Target, a bacterial HicB-like antitoxin domain-containing protein: MRYPIVVHKDSDSDYGVTVPDIPGCFSAGDTLDTAIENAIEAIECHVEGLLIDGEDIPQPGFAEVHHQNPDFEGGTWAIASVDLSKLSGKAKRINITVPERLLTKIDAKATELGENRSNFLVTAAMEYMSKSV

Starting design, an 89-residue minibinder: SDEPLELVLKFIGRNMKLFREFLKRLEKESGEDSEEAEEEFEETVEEAREELEELSEDLDEEDREEVEESFKRRTKQYRGFLKYILKRR

The predicted pose of the binder on its target:
């Protein structure tokens, strides 16, 4: 999933990061790269907490939806790409049965997105659960 | 089989929610002493860690390691943002 993020820096400060679609999700870093890496981890931790609590996962919005919010003024916009397949901390191997032609389409789409089969399926399932509520 | 682990992770999540609200208030309002805010944060973390250890007594070693790592990761993120806020002035 891809979340817009806002990176802030005053002249003497570290880089601070907020996530507009996930209120209260914060990170920081002493370089831009570490601030973004920490933001990805912060999103993963926040979403894991929501899943444990049985709450819905916030869907990423478009950055322009947030441009009117003064809390994000003066910041630099970026995109945090988050791999949701690592949530819960412990992966379980499972076997499933999928129609052969559908599996071919799944693998082709996963490859198009630069994902493996497992990551694609986990991401798709989480997105579906967020919509189907 | 996972009910004790889930309860401990919910405890962690609840404390992180309180830390988020504290940081959000601090970012929005000025006037709090930086040293006092840092002390309050670290005292709250230590109190939560001590309570976490008690709640985790019934977990096996693998699950205890998981909750300890989760707590460390989450508090690291909030500690980093606290330092960012305090440096801004």
């Amino acid at each position: 999933m891809r979340y817009p993020i806002v990176v802030h820096k005053d002249s003497d400060s570290d880089y601070g990061v907020t996530v507009p679609d996930i209120p209260g999700c914060f990170s920081a870093g002493d370089t831009l790269d570490t601030a973004i890496e920490n933001a990805i981890e912060a999103i993963e931790c926040h979403v894991e907490g929501l899943l444990i609590d049985g709450e819905d996962i916030p869907q990423p919005g478009f950055a322009e939806v947030h441009h009117q919010n003064p809390d994000f003024e003066g910041g630099t916009w970026a995109i945090a790409s988050v791999d949701l397949s690592k949530l819960s901390g412990k992966a379980k191997r499972i076997n499933i049965t999928v129609p052969e032609r559908l599996l071919t389409k799944i693998d082709a789409k996963a490859t198009e997105l630069g994902e493996n089969r497992s990551n694609f399926l986990v991401t798709a399932a989480m997105e579906y659960m967020s919509k189907s509520v | 089989s996972d009910e004790p682990l889930e309860l401990v992770l919910k405890f962690i999540g609840r404390n992180m929610k309180l830390f988020r609200e504290f940081l959000k208030r601090l970012e929005k309002e000025s006037g709090e002493d930086s040293e006092e805010a840092e002390e309050e944060f670290e005292e709250t973390v230590e109190e939560a860690r001590e309570e976490l250890e008690e709640l985790s007594e019934d977990l096996d070693e693998e699950d205890r390691e998981e909750v300890e790592e989760s707590f460390k990761r989450r508090t690291k993120q909030y500690r980093g943002f606290l330092k960012y806020i305090l440096k801004r002035r």

The site on the target combines a helical face (E41, C45, I52), strands (G16, F26) and a loop (D10, S13, D14). The binder meets it with helices 1 and 3. None of these binders has been made or assayed, so structures and binding effects alike are predictions. Each round mutates the parent, the best binder so far.

## Round 1

Q: What does F81W+K87E, in helix 3, do?

A: Predicted binding is reduced, and the parent stays. F81 rests on target F26, and K87 forms a salt bridge with target D14; the variant has no reliable pose. Tryptophan may be too bulky, or glutamate may repel the aspartate.

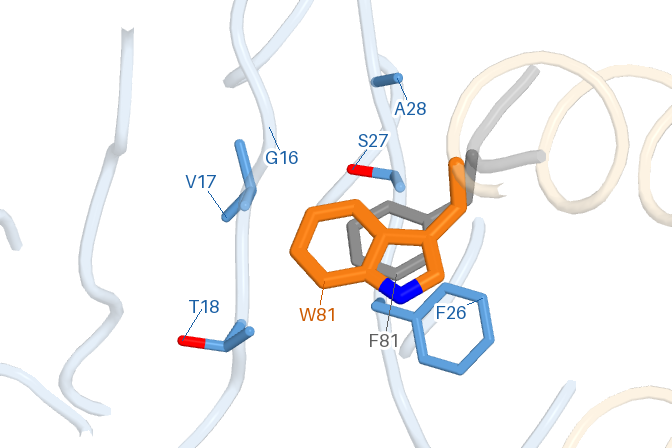
F81W near target G16, T18 and F26, with the old side chain gray, the new one orange and target residues blue. Only one of the repeated predictions is pictured each time, with dashes for its possible hydrogen bonds; only those that persist from model to model count as bonds in the text.

## Round 2

Q: How does E27L, in helix 1, fare?

A: Predicted binding is essentially unchanged, so it is not kept. E27 grazes target F26, whereas leucine packs against the ring. This nonpolar contact apparently adds little, even with new polar contacts elsewhere.

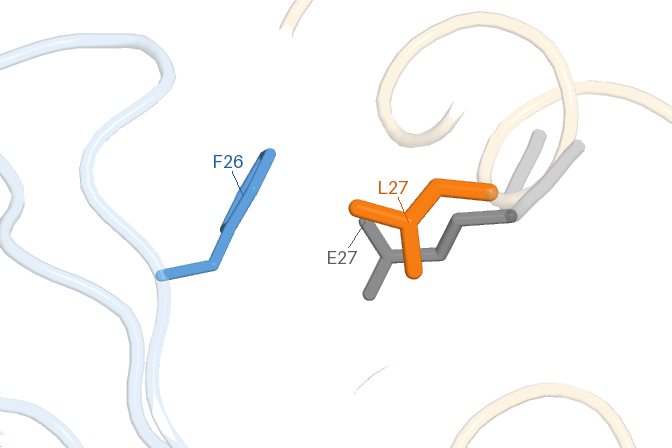
E27L beside target F26.

## Round 3

Q: What follows from K10Y+R74Y, in helices 1 and 3?

A: The predicted effect is negative, and both are dropped. K10 lies against target I52, while R74 touches target C45 and pairs with target E48. The variant cannot be placed confidently. A rigid ring may fit poorly at either position.

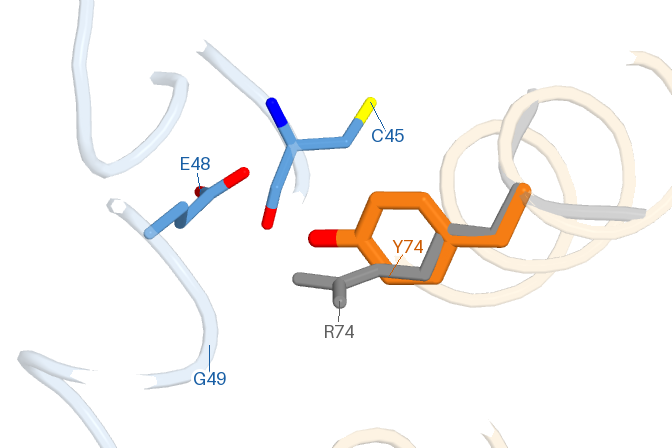
R74Y, laid onto the parent's pose, near target C45, E48 and G49.

## Round 4

Q: What happens with Y84G, late in helix 3?

A: Predicted affinity is lower, so Y84 stays. Its ring covers target S13, D14, Y15 and G16. Glycine yields no dependable pose, plausibly because it removes that packing and loosens the helix.

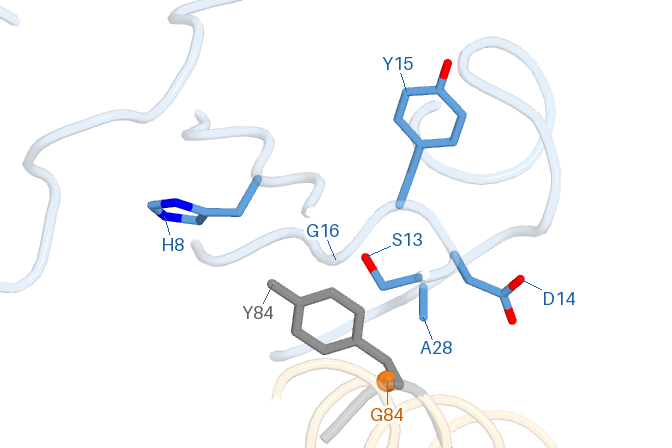
Y84G, laid onto the parent's pose, near target H8 and S13 through G16.

## Round 5

Q: What about F81A+Y84K, both in helix 3?

A: Predicted binding is reduced, and the pair is discarded. The rings that meet target F26 and target S13 through G16 are both gone, and no clear pose emerges. Lost aromatic packing is a likely cause, though neither mutation can be singled out.

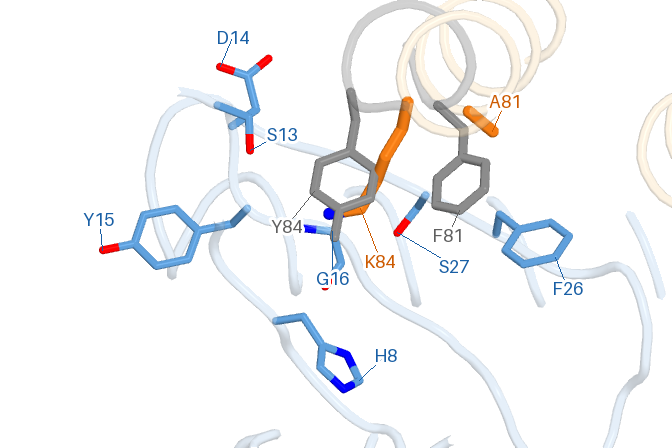
F81A+Y84K near target Y15, G16 and F26.

## Round 6

Q: What does Q77H, in the middle of helix 3, do?

A: Predicted affinity is much higher, and this becomes the parent. Q77 hydrogen-bonds to target E41 and touches target A42. Histidine keeps both contacts, adds a hydrogen bond to target S27 and packs against target N38 and E41. Its polar ring seems suited to bridging strand and helix.

Nearby, binder K76 gains a salt bridge to target E41 and binder Y78 reaches target F26, while binder R74 loses its bridge to target E48.

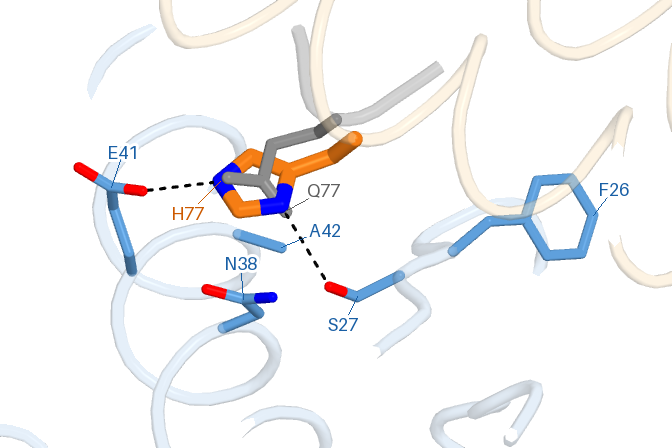
Q77H among target S27, N38, E41 and A42.

## Round 7

Q: How does R20H+Y84F, in helices 1 and 3, compare?

A: Predicted binding is about the same, and the parent stands. Position 20 keeps target G24 but trades target H46 for F26. F84 retains tyrosine's contacts with target H8, S13 and G16 and adds D14 and Y15. Gains may be offset by losses, including the hydrogen bond from binder H77 to target S27.

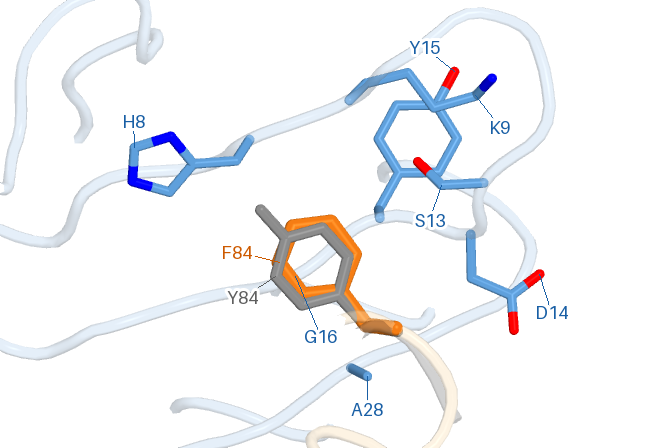
Y84F near target H8 and S13 through G16.

## Round 8

Q: What is the effect of E62A, early in helix 3?

A: The predicted effect is neutral, and E62 stays. Neither side chain holds a lasting contact with the target here, so there seems to be little to gain or lose.

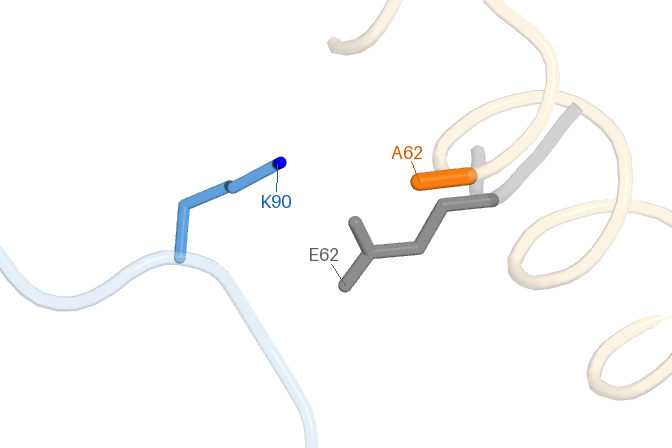
E62A with target K90.

## Round 9

Q: How does Y84I, in helix 3, fare?

A: Predicted affinity is far lower, and the mutation is rejected. Y84 lies against target H8, S13 and G16, while isoleucine gives no trustworthy pose. Hydrophobicity alone appears insufficient: a branched side chain probably cannot cover this surface as a flat ring does.

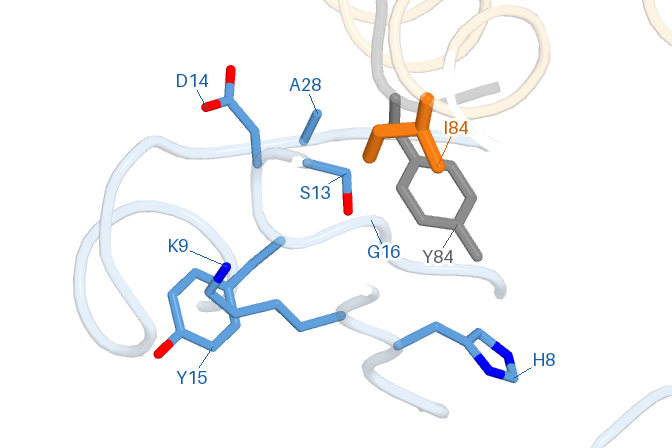
Y84I near target H8, S13 and G16.

## Round 10

Q: What comes of R20E+G80L, in helices 1 and 3?

A: Predicted binding is improved, and both are carried forward. G80 scarcely reaches target A28, whereas leucine packs against target A28 and N38. Position 20 stays on target G24 and shifts from target H46 to F26. Leucine may fill a gap and steady the helix, but its share of the gain is not isolated.

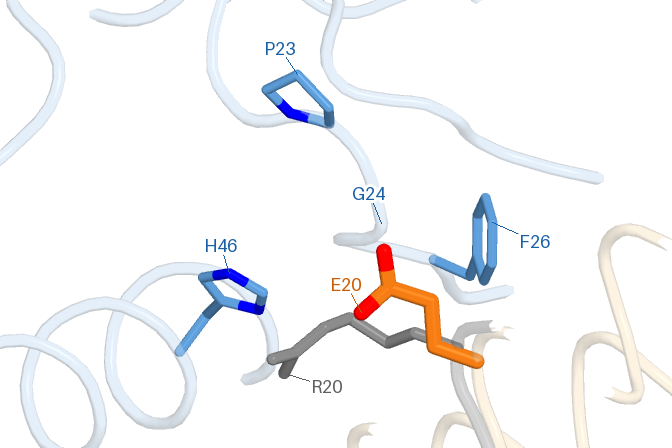
R20E near target G24, F26 and H46.

## Round 11

Q: What does R73Y+F81A, in helix 3, do?

A: The predicted effect is strongly negative, so the parent is retained. R73 lies along target E41 and C45, and F81 covers target T18, F26 and S27. The variant has no reliable placement. Every replacement of F81 so far accompanies a loss, suggesting that its ring matters, although none comes alone.

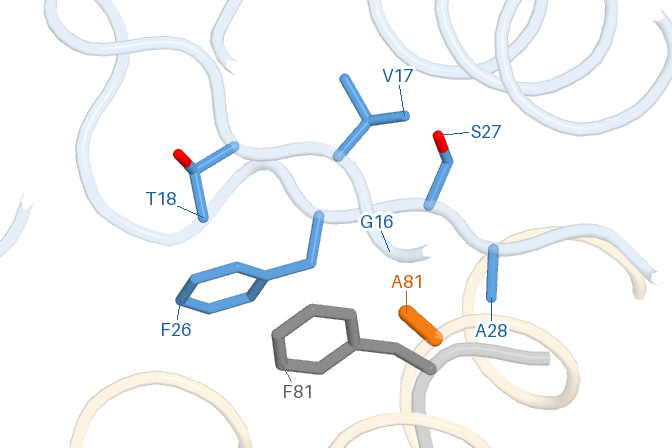
F81A near target T18, F26 and S27.

## Round 12

Q: What happens with E20V, in helix 1?

A: Predicted binding is effectively unchanged, and E20 remains. Both side chains touch target G24 and F26. That valine does as well suggests this position needs no negative charge.

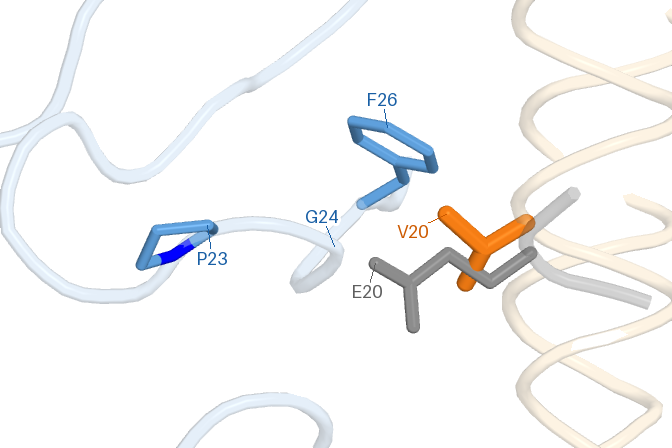
E20V beside target P23, G24 and F26.

## Round 13

Q: How does K10Q+K87Q, in helices 1 and 3, compare?

A: Predicted affinity is higher, and both join the parent. K10's packing against target I52 gives way to a hydrogen bond with that residue's backbone. Q87 still touches target S13 and D14, but exchanges the salt bridge to D14 for a backbone hydrogen bond. Neutral amides may suit these exposed backbone groups, though either mutation could account for the gain.

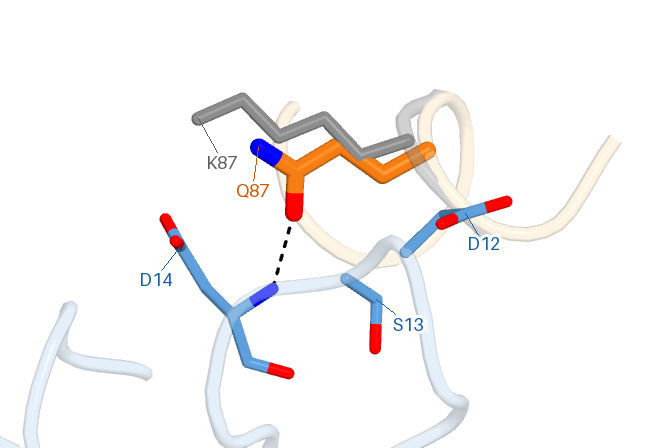
K87Q beside target D12, S13 and D14.

## Round 14

Q: What follows from G13N+Y84F, in helices 1 and 3?

A: The predicted effect is positive, and the pair is kept. Binder G13 has no stable contact, whereas asparagine packs against target G49 and D53, hydrogen-bonding to D53 and to the backbone of G49. F84 keeps target H8, S13, Y15 and G16 and adds D14. The new hydrogen bonds are a plausible explanation, but neither mutation is tried alone.

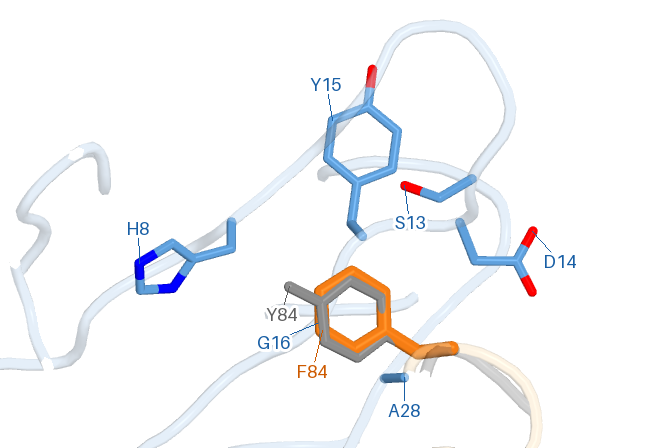
Y84F, with the old binder laid onto the new pose, near target H8 and S13 through G16.

## Round 15

Q: What about T44M+S70N, in helices 2 and 3?

A: Predicted affinity stays about level, and neither is adopted. Position 44 makes no steady target contact before or after, and N70 only brushes target E48. Both seem peripheral to the interface.

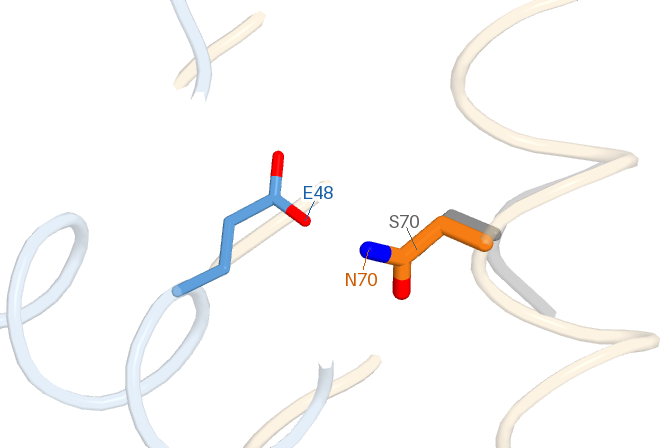
S70N near target E48.

## Round 16

Q: What is the effect of K24T+S34A, in helices 1 and 2?

A: Predicted binding is roughly unchanged, so the parent stays. K24 packs against target F26, which the shorter threonine hardly reaches, and position 34 has no persistent contact either way. The lysine's packing appears dispensable.

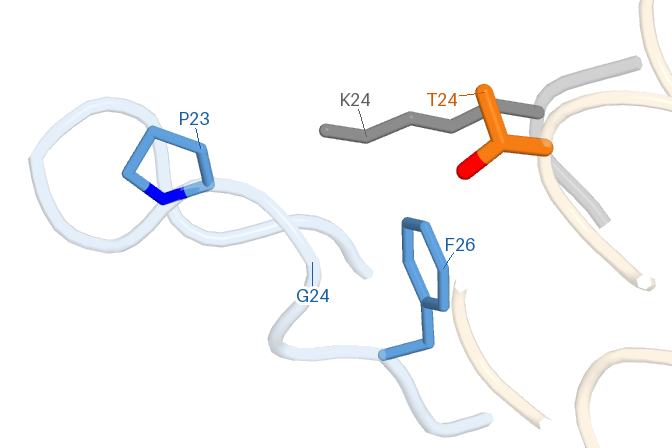
K24T near target P23, G24 and F26.

## Round 17

Q: How does K24T+E39A, also in helices 1 and 2, fare?

A: The predicted effect is neutral, and the pair is set aside. Position 24 again draws back from target F26, while position 39 holds no steady contact in either form. Binder Q10 loses its hydrogen bond to target I52, hinting that this bond is not essential.

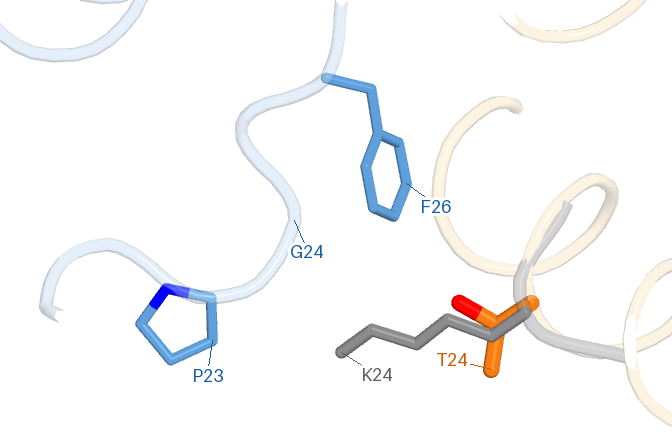
K24T beside target P23, G24 and F26.

## The best design

The best design is that of round 14, carrying K10Q+G13N+R20E+Q77H+G80L+Y84F+K87Q. Its predicted binding is greatly improved over the start, and its interface is modelled with confidence.

Final sequence: SDEPLELVLQFINRNMKLFEEFLKRLEKESGEDSEEAEEEFEETVEEAREELEELSEDLDEEDREEVEESFKRRTKHYRLFLKFILQRR

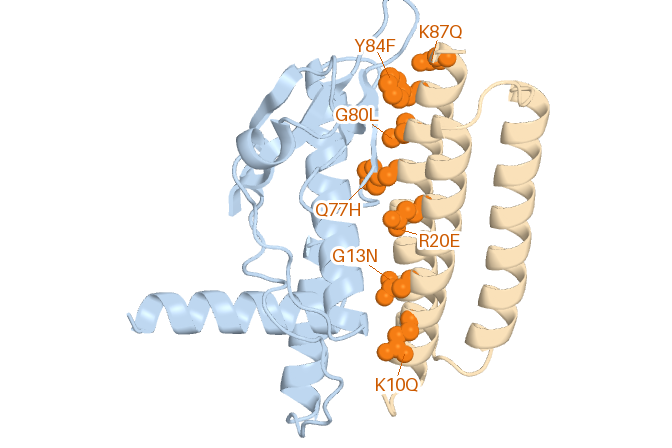
The final complex, with the target pale blue, the binder pale orange and side chains that differ from the start as orange spheres.

## What this target wants

The predictions favor an interface carried by binder helix 3. The clearest gain is histidine at 77, linking target S27 and E41. Position 84 favors a flat aromatic ring, tyrosine or phenylalanine, over target H8 and S13 through G16. On the evidence of paired mutations, phenylalanine suits 81, against target F26, and leucine suits 80, against target A28 and N38.

Around this core, the predictions favor amides that reach the target's backbone: asparagine at binder position 13 and glutamine at 10 and 87, all likewise introduced in pairs. Binder positions 20, 24, 27, 62 and 70, and those sampled in helix 2, appear tolerant.

The predictions argue against glycine or isoleucine at 84. Less directly, they also disfavor lysine at 84, alanine or tryptophan at 81, glutamate at 87 beside target D14, and tyrosine at 10, 73 or 74.